The target is pyridoxamine 5'-phosphate oxidase from Streptomycetaceae.

Target sequence: MEETSGTQDAGGPAEGAARAGCPDGIRRALAEHTTVTLAYADEDGPQACAVLYAAGTTPDGAPALYFVTAAHTRHGRALGRPGARAAFTVQRDGQEWSGLRGVQGRGGCRPLSGAERDAGWRAYTARFPFVAADDRLRAALERTALWELRPDWLRLIDNAQGFGHKEEWGV

Starting nanobody: EVQLVESGGGLVQPGRSLTLSCAASGSSIRLHVMGWYRQAPGKQRELVAAIIMEFIAYADSVKGRFTISRDNAKNSIYLQMNSLRPEDTALYYCARPKGPTKTEFYWGQGTQVTVSS

Backbone model:
């Protein structure tokens, strides 16, 4: 399902890759965007939606994507189940062929509380300062859950480094 | 350049309904983050409703009475206002951030809603 055109993929994470930190190239690519397309499944089959997200690093050094959504949406209901997982993509529209660049990944998804929520919220408001600048919007968003997608596999595609260039990271 | 034009305001009796529209224009815009704000005489501008991608937020004073919606094909957002009260009297503005990572907003000129007998 996550096949990339024209290149041979190394599937899933290797044991050595699971112990290494996420490469800076992938971290930078995740930080370049503000919209993520989430993919998940429910009883009607595959589903997809877009949310605003902020890339961040958990206190233990792992990559994370933080986003806000309401629990009653289709994706909020599906992702609110224990052990829920999602796949995702981030990329910019309108890219030239020779400079196509994007990240795909997958991981666990959960609402945050306590110190983890506070850390994620700092990352989110740093990325979206219009939220921090508007006290009433911030208050409305703070009354809903902040969510974390914690990737356990990531793939960067970056044609600027050569057609079909890719980097992978996994836990 | 982004322009936001509100319409649909007017004078209505308490308990009645109005639908406000905000048409957005400008090159290659999408209605990812948009909001309705209002300002009553002598008061500060306050959030009424916002859309952030698929997330929708409402001010407590309008929950259950107002509904924000979006029509990307018409590049417009709407505010359906039901069960209007005199305290909803205000100039209503459509707004969006200049970009998702910016603090500055584009604002429309506003459309007046007056709820009075």
């Amino acid at each position: 399902m996550e096949e990339t055109s024209g290149t041979q993929d190394a599937g899933g994470p290797a044991e050595g890759a699971a112990r290494a930190g996420c490469p800076d190239g992938i971290r930078r690519a995740l930080a370049e965007h503000t919209t993520v397309t989430l993919a998940y499944a429910d009883e009607d089959g595959p589903q997809a939606c877009a949310v605003l997200y902020a890339a961040g690093t958990t206190p233990d050094g792992a990559p994370a994507l933080y986003f806000v959504t309401a629990a009653h949406t289709r994706h909020g209901r599906a992702l609110g189940r224990p052990g829920a997982r999602a796949a995702f993509t981030v990329q910019r529209d309108g890219q030239e062929w020779s400079g196509l660049r994007g990240v795909q990944g997958r991981g666990g998804c959960r609402p945050l509380s306590g110190a983890e929520r506070d850390a994620g919220w700092r990352a989110y408001t740093a990325r979206f300062p219009f939220v921090a600048a508007d006290d009433r919007l911030r208050a409305a968003l703070e009354r809903t859950a902040l969510w974390e997608l914690r990737p356990d596999w990531l793939r960067l595609i970056d044609n600027a480094q050569g057609f079909g260039h890719k980097e992978e990271w996994g836990v | 350049e982004v322009q936001l034009v509100e319409s649909g305001g007017g004078l209505v009796q308490p308990g009645r309904s109005l639908t406000l529209s905000c048409a957005a224009s400008g090159s290659s815009i999408r209605l990812h983050v948009m909001g309705w704000y209002r300002q009553a005489p002598g008061k500060q501008r306050e959030l009424v409703a916002a859309i952030i991608m698929e997330f929708i937020a409402y001010a407590d004073s309008v929950k259950g009475r107002f509904t924000i919606s979006r029509d990307n094909a018409k590049n417009s957002i709407y505010l359906q206002m039901n069960s209007l009260r005199p305290e909803d009297t205000a100039l209503y503005y459509c707004a969006r951030p200049k970009g998702p990572t910016k603090t500055e907003f584009y604002w429309g000129q506003g459309t007046q809603v007056t709820v009075s007998s």

All structures and binding effects here are computed predictions, untested by experiment.

Q: Can M53L+F55Y+P97A be regarded as beneficial for engaging the target?

A: No, it is predicted to be detrimental. In the starting binder, CDR2's M53 rests on target A50, V51 and L52, its neighbor F55 on target L141 and T144, and CDR3's P97 on target F130. The mutant alters these largely hydrophobic contacts together and has no reliable pose, so no single substitution can be blamed.

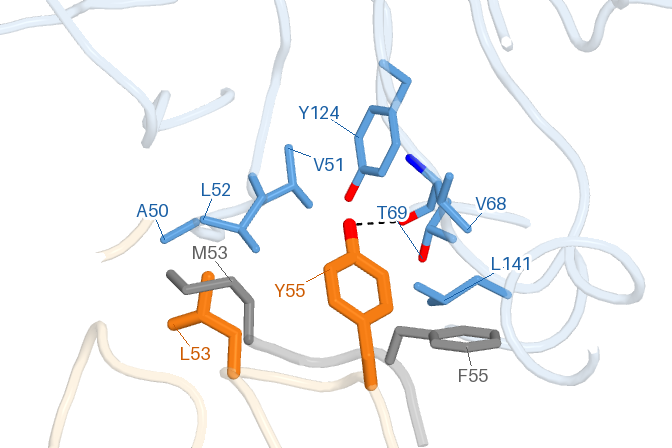
F55Y and M53L near target V51, L52 and L141, with old side chains gray, new ones orange and target residues blue. Dashes in these pictures mark polar contacts in a single prediction; only those that persist from model to model count as bonds in the text.

Q: Does V33I+A50I+I52W+M53I leave binding unchanged?

A: No, predicted binding goes down. Binder V33, in CDR1, touches target F130, while binder I52 meets target L52 and L141. Added bulk at binder 33, 50 and 52 may crowd this patch, though the mutant cannot be placed with confidence.

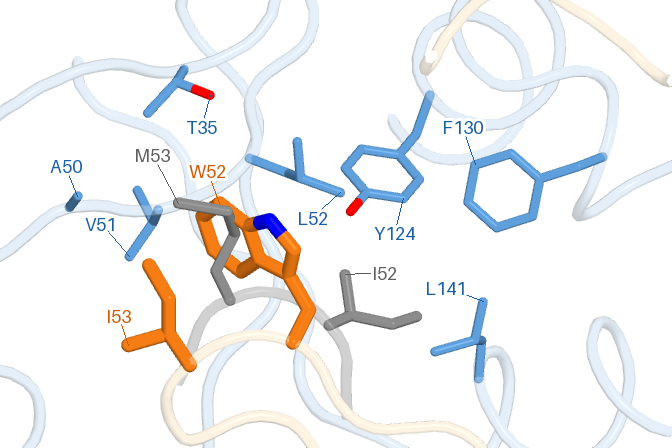
I52W and M53I near target L52, F130 and L141.

Q: Is M53Y better, worse or the same as the running best?

A: Better, by prediction, and it becomes the running best. Methionine's nonpolar packing gives way to a hydrogen bond from tyrosine to the backbone of target L52. The pose shifts, bringing binder L31, A57 and P100 onto target A50, L137 and L52, respectively, while binder E46 loses its salt bridge to target R136. The gain could come from the new bond, the new seating or both.

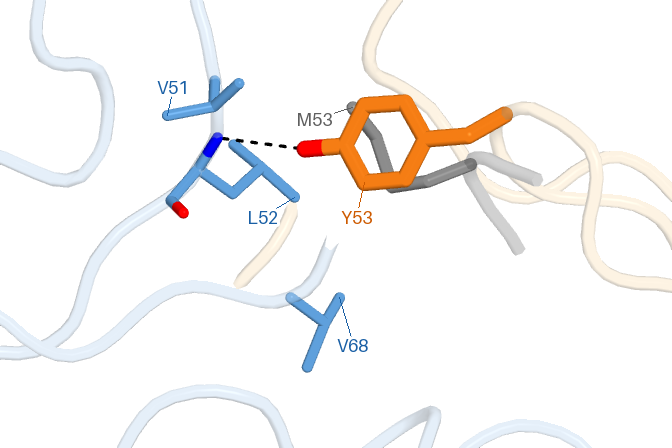
M53Y near target V51, L52 and V68, with the old binder laid onto the new pose.

Q: Can V33L be considered beneficial?

A: No, the modeled effect is detrimental. Either side chain reaches target F130, but binder L31 and F55 lose touch with target A50 and A70, respectively. The longer leucine may nudge the surrounding loops.

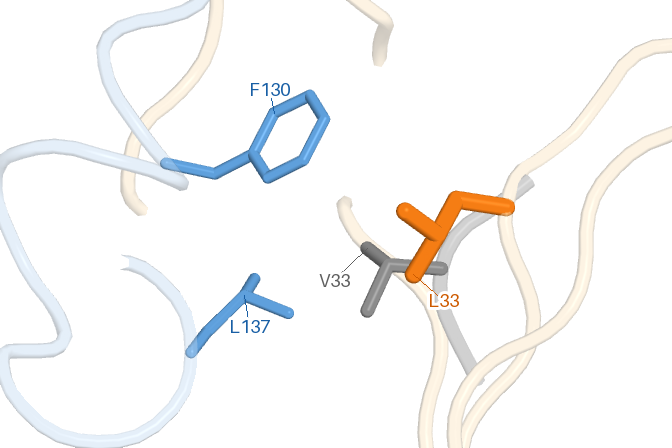
V33L beside target F130 and L137.

Q: Does R30K leave binding unchanged?

A: Yes, predicted binding is about the same, and R30 stays. This CDR1 arginine hydrogen-bonds to the backbone of target A50, whereas lysine finds no lasting partner. Binder E54 picks up a contact with target H72.

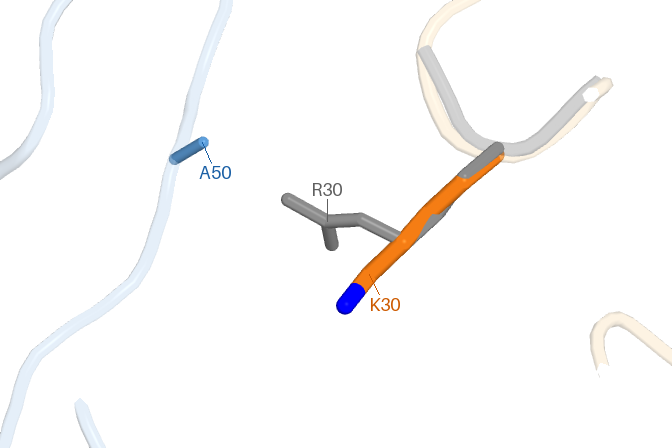
R30K beside target A50.

Q: Is R30L+I52V+F55L better, worse or the same as the running best?

A: Far worse, by prediction, with no dependable pose. Binder F55 had nestled among target V68, T69, A70, L141 and T144, a space leucine may fill poorly. Binder R30's hydrogen bond and I52's contact with target F130 are also at stake, so the cause is unresolved.

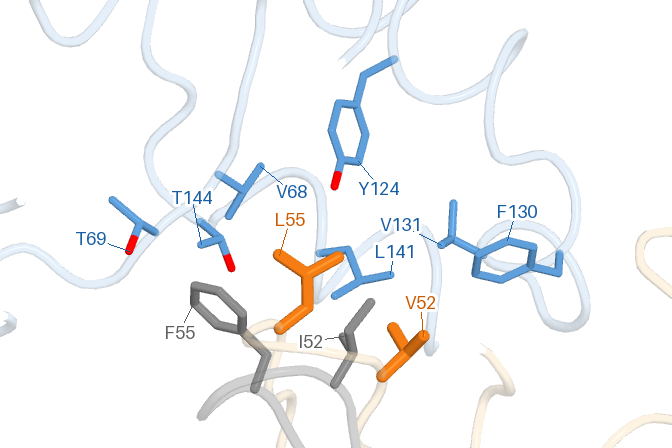
F55L and I52V near target V68, F130, L141 and T144.

Q: Can T101Q be regarded as helpful?

A: No, it is predicted to be highly detrimental. CDR3's T101 lies against target R127 and F128, and with glutamine no convincing pose emerges. A long, flexible polar side chain may not fit where a compact, branched one does.

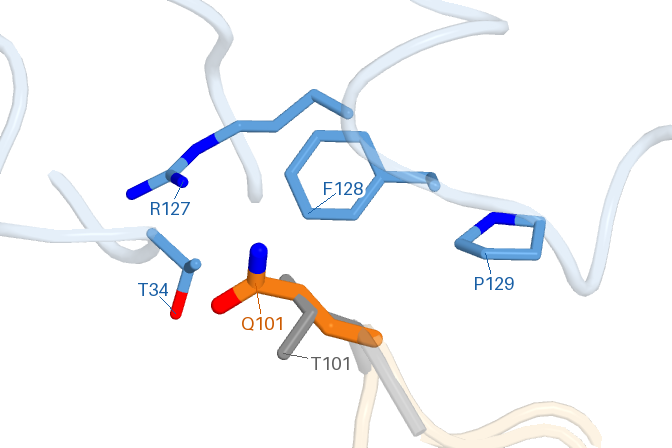
T101Q near target T34, R127, F128 and P129.

Q: Does S28T+V33L+I52L+Y53M leave binding as it was?

A: No, modeled binding goes down. Back as methionine, binder 53 touches target V51 but loses its hydrogen bond. Binder 52 moves from target F130 to target L52, binder L33 adds target L137, and binder 28 stays out of contact. Binder A57 and P100 give up the contacts gained with M53Y, so the reversal plausibly contributes.

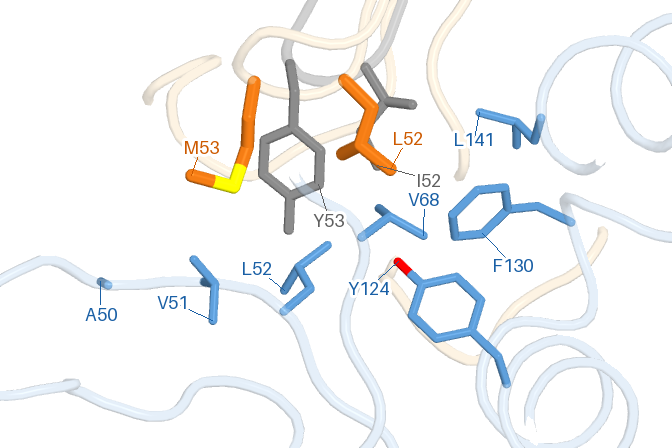
I52L and Y53M near target V51, L52 and F130.

Q: Is R30S better, worse or the same as the running best?

A: About the same in the prediction, so R30 remains. Like lysine, serine drops the hydrogen bond to target A50, suggesting that this bond is worth little.

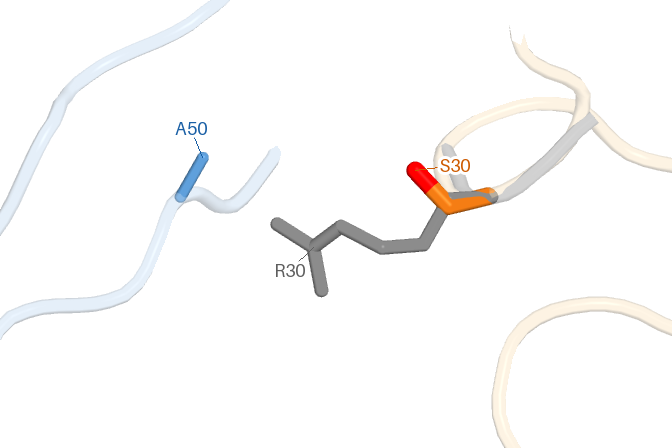
R30S beside target A50.

Q: Can R30T+I56F+A59H be counted as beneficial?

A: No, it is expected to be detrimental. Binder 30 loses a bond that seemed dispensable, while CDR2 positions 56 and 59 only graze target A140 and R136, before and after. The contacts do not explain this result.

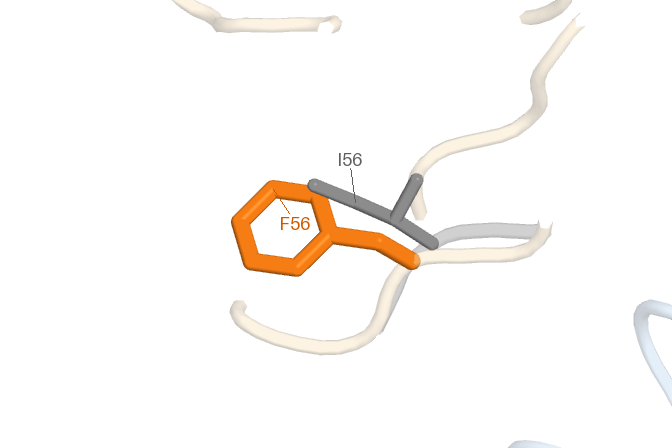
I56F, with no target residue close enough to draw.

Q: Does E54W leave binding unchanged?

A: No, predicted binding falls sharply. CDR2's E54 sits against target A70 and hydrogen-bonds to its backbone. Tryptophan is much bulkier and cannot accept hydrogen bonds as a carboxylate does, which may be why the mutant has no trustworthy pose.

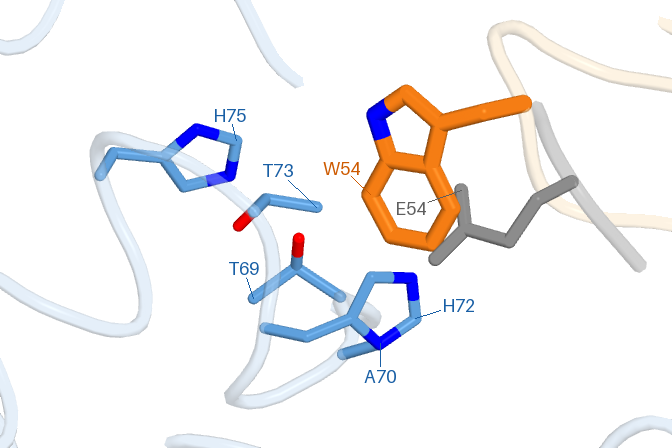
E54W near target T69, A70, H72 and T73.

Q: Is L31F+Y53M+I56T better, worse or the same as the running best?

A: Far worse, as modeled, and its placement is uncertain. Binder L31 had fitted against target T35, A50 and L52, where phenylalanine may be too large. Removing binder Y53 could add to the cost, while binder I56 had hardly any contact to lose.

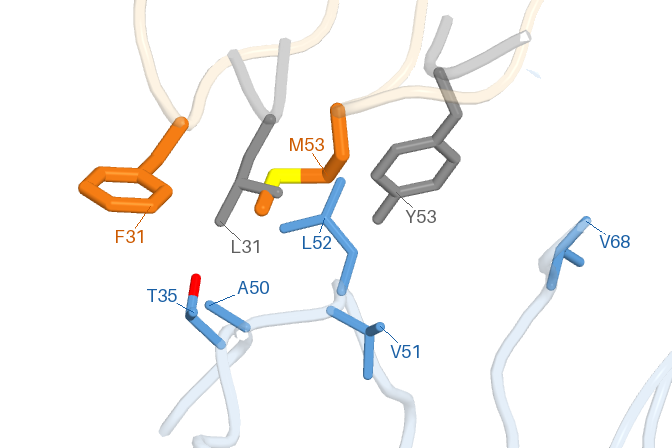
L31F and Y53M near target T35, A50 and L52.

Q: Can V33L+Y53E+P97L be regarded as beneficial?

A: Yes, it is predicted to be highly beneficial, and it becomes the running best. Binder L33 and L97 both press on target F130, as their predecessors did, and L33 also reaches target L137. Binder E53 has no stable contact, but its neighbor E54 gains a hydrogen bond to target T69.

The leucines may cover the hydrophobic patch more fully together. V33L alone was unfavorable, so context seems to matter, and no one substitution can take the credit.

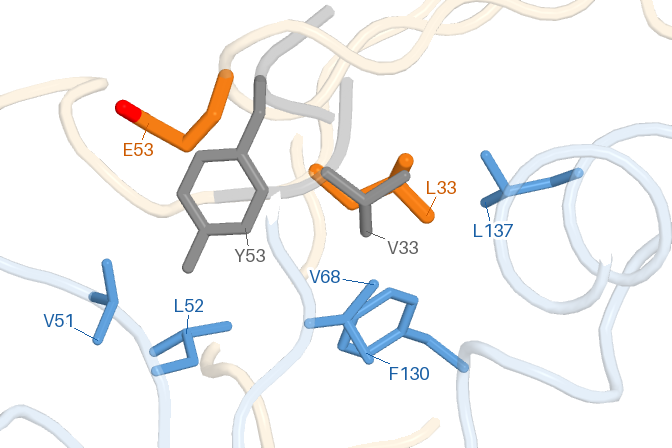
V33L and Y53E near target L52, F130 and L137.

Q: Does H32Y+I52V+A57V+G99E leave binding unchanged?

A: No, predicted binding goes up, and all four are carried forward. Binder V52 keeps the contact with target F130, and binder V57 those with target R136 and L137, perhaps fitting more snugly than alanine. Binder 32 and 99 still have no regular partners.

Elsewhere, binder E53 now hydrogen-bonds to the backbone of target L52, while binder R30 loses its bond and L31 some packing. The benefit may therefore be partly indirect.

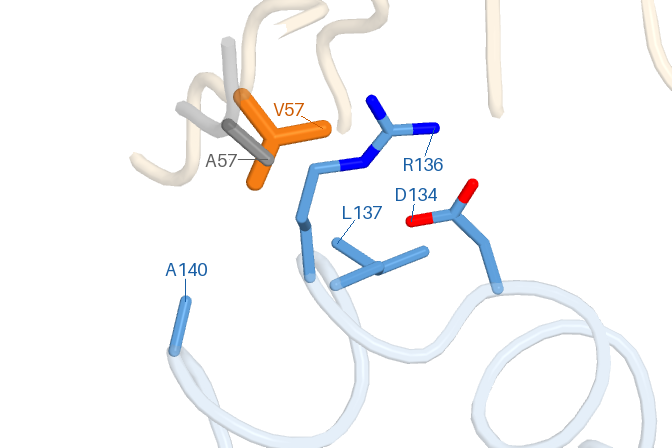
A57V near target D134, R136, L137 and A140.

Q: Is L31N+E54Y+F55L+P100N better, worse or the same as the running best?

A: Far worse, by prediction, and in a different pose. The polar asparagines lose binder L31's packing with target T35 and A50, and binder P100's with target T34 and F128. Binder 54 trades its hydrogen bonds to target T69 and A70 for contact with T35 and A50, and binder 55 exchanges target T144 for F130. Several anchors seem to go at once.

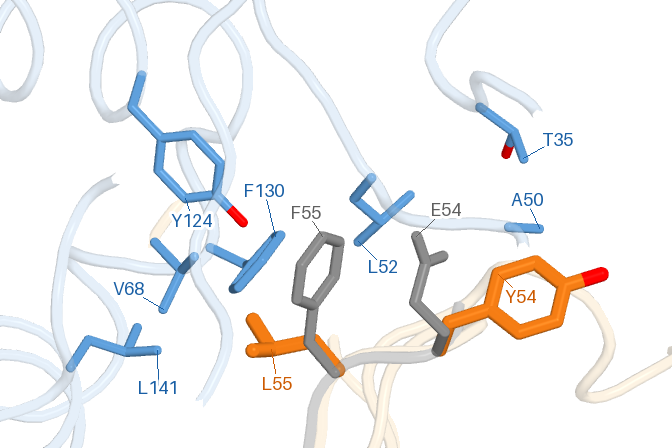
F55L and E54Y near target T35, A50, V68 and F130, with the old binder laid onto the new pose.

Q: Can R30Y+E54L+T101V be considered helpful?

A: No, the computed effect is detrimental. Binder Y30 settles on target A50, and binder V101, shaped like threonine, stays on target R127. Binder L54 still touches target T73 but loses glutamate's hydrogen bonds, the likeliest cost given the other mutants at 54.

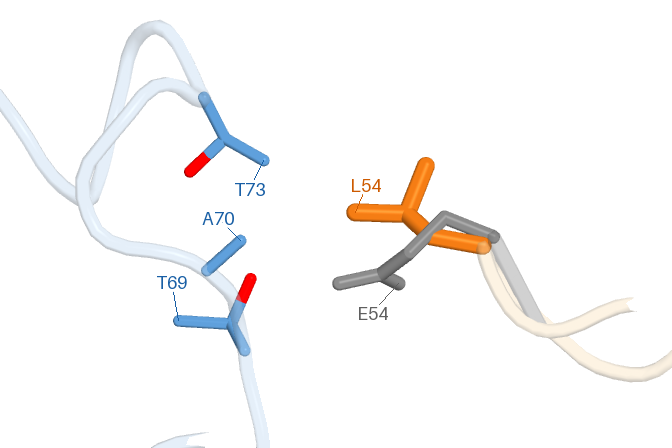
E54L near target T69, A70 and T73.

Q: Does Y32H+L33P+V57A leave binding as it was?

A: No, predicted binding drops steeply. Binder 33 loses target L137, binder 57 loses target R136, and binder 32 remains out of contact. Binder P100 also leaves target T34, and framework K63 approaches the like-charged target R143. Smaller side chains probably loosen the packing, and proline may distort the backbone.

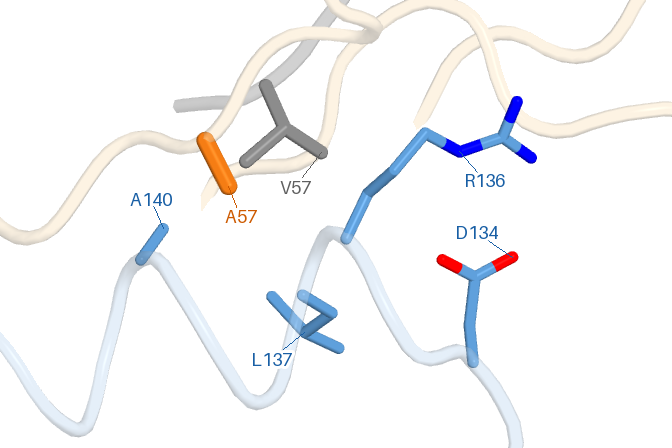
V57A near target D134, R136, L137 and A140.

The best design overall is H32Y+V33L+I52V+M53E+A57V+P97L+G99E, predicted to bind far better than the start, with a confidently modeled interface.

Its sequence: EVQLVESGGGLVQPGRSLTLSCAASGSSIRLYLMGWYRQAPGKQRELVAAIVEEFIVYADSVKGRFTISRDNAKNSIYLQMNSLRPEDTALYYCARLKEPTKTEFYWGQGTQVTVSS

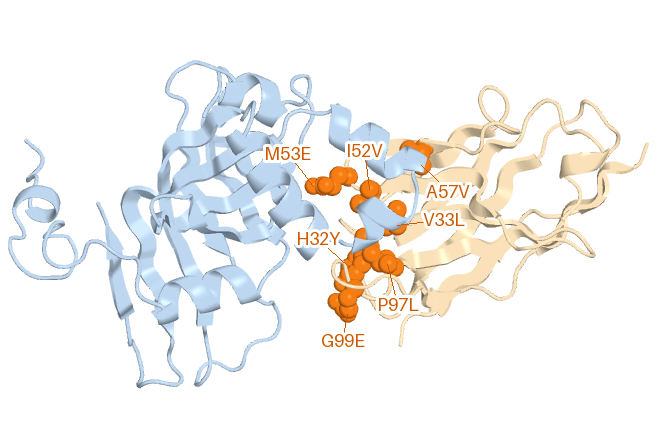
The whole final complex, with the target pale blue, the binder pale orange and side chains that differ from the start as orange spheres.

The predictions favor a binder that covers target F130 and L137 with aliphatic side chains: L33, V52, V57 and L97, which arrived in groups and may depend on one another. Around them, they favor binder F55's ring against target V68, L141 and T144, nonpolar binder L31 and P100, and a compact residue at binder 101 against target R127.

For polar contacts, they favor glutamate at binder 54, bonding to target T69 and A70, and a residue at binder 53 that can hydrogen-bond to the backbone of target L52. Binder 30 tolerates lysine or serine. The things to avoid are hydrophobic replacements for binder E54, glutamine at 101 and, less certainly because they were tested only in combination, large rings at binder 31 or 52, leucine at 55 and proline at 33.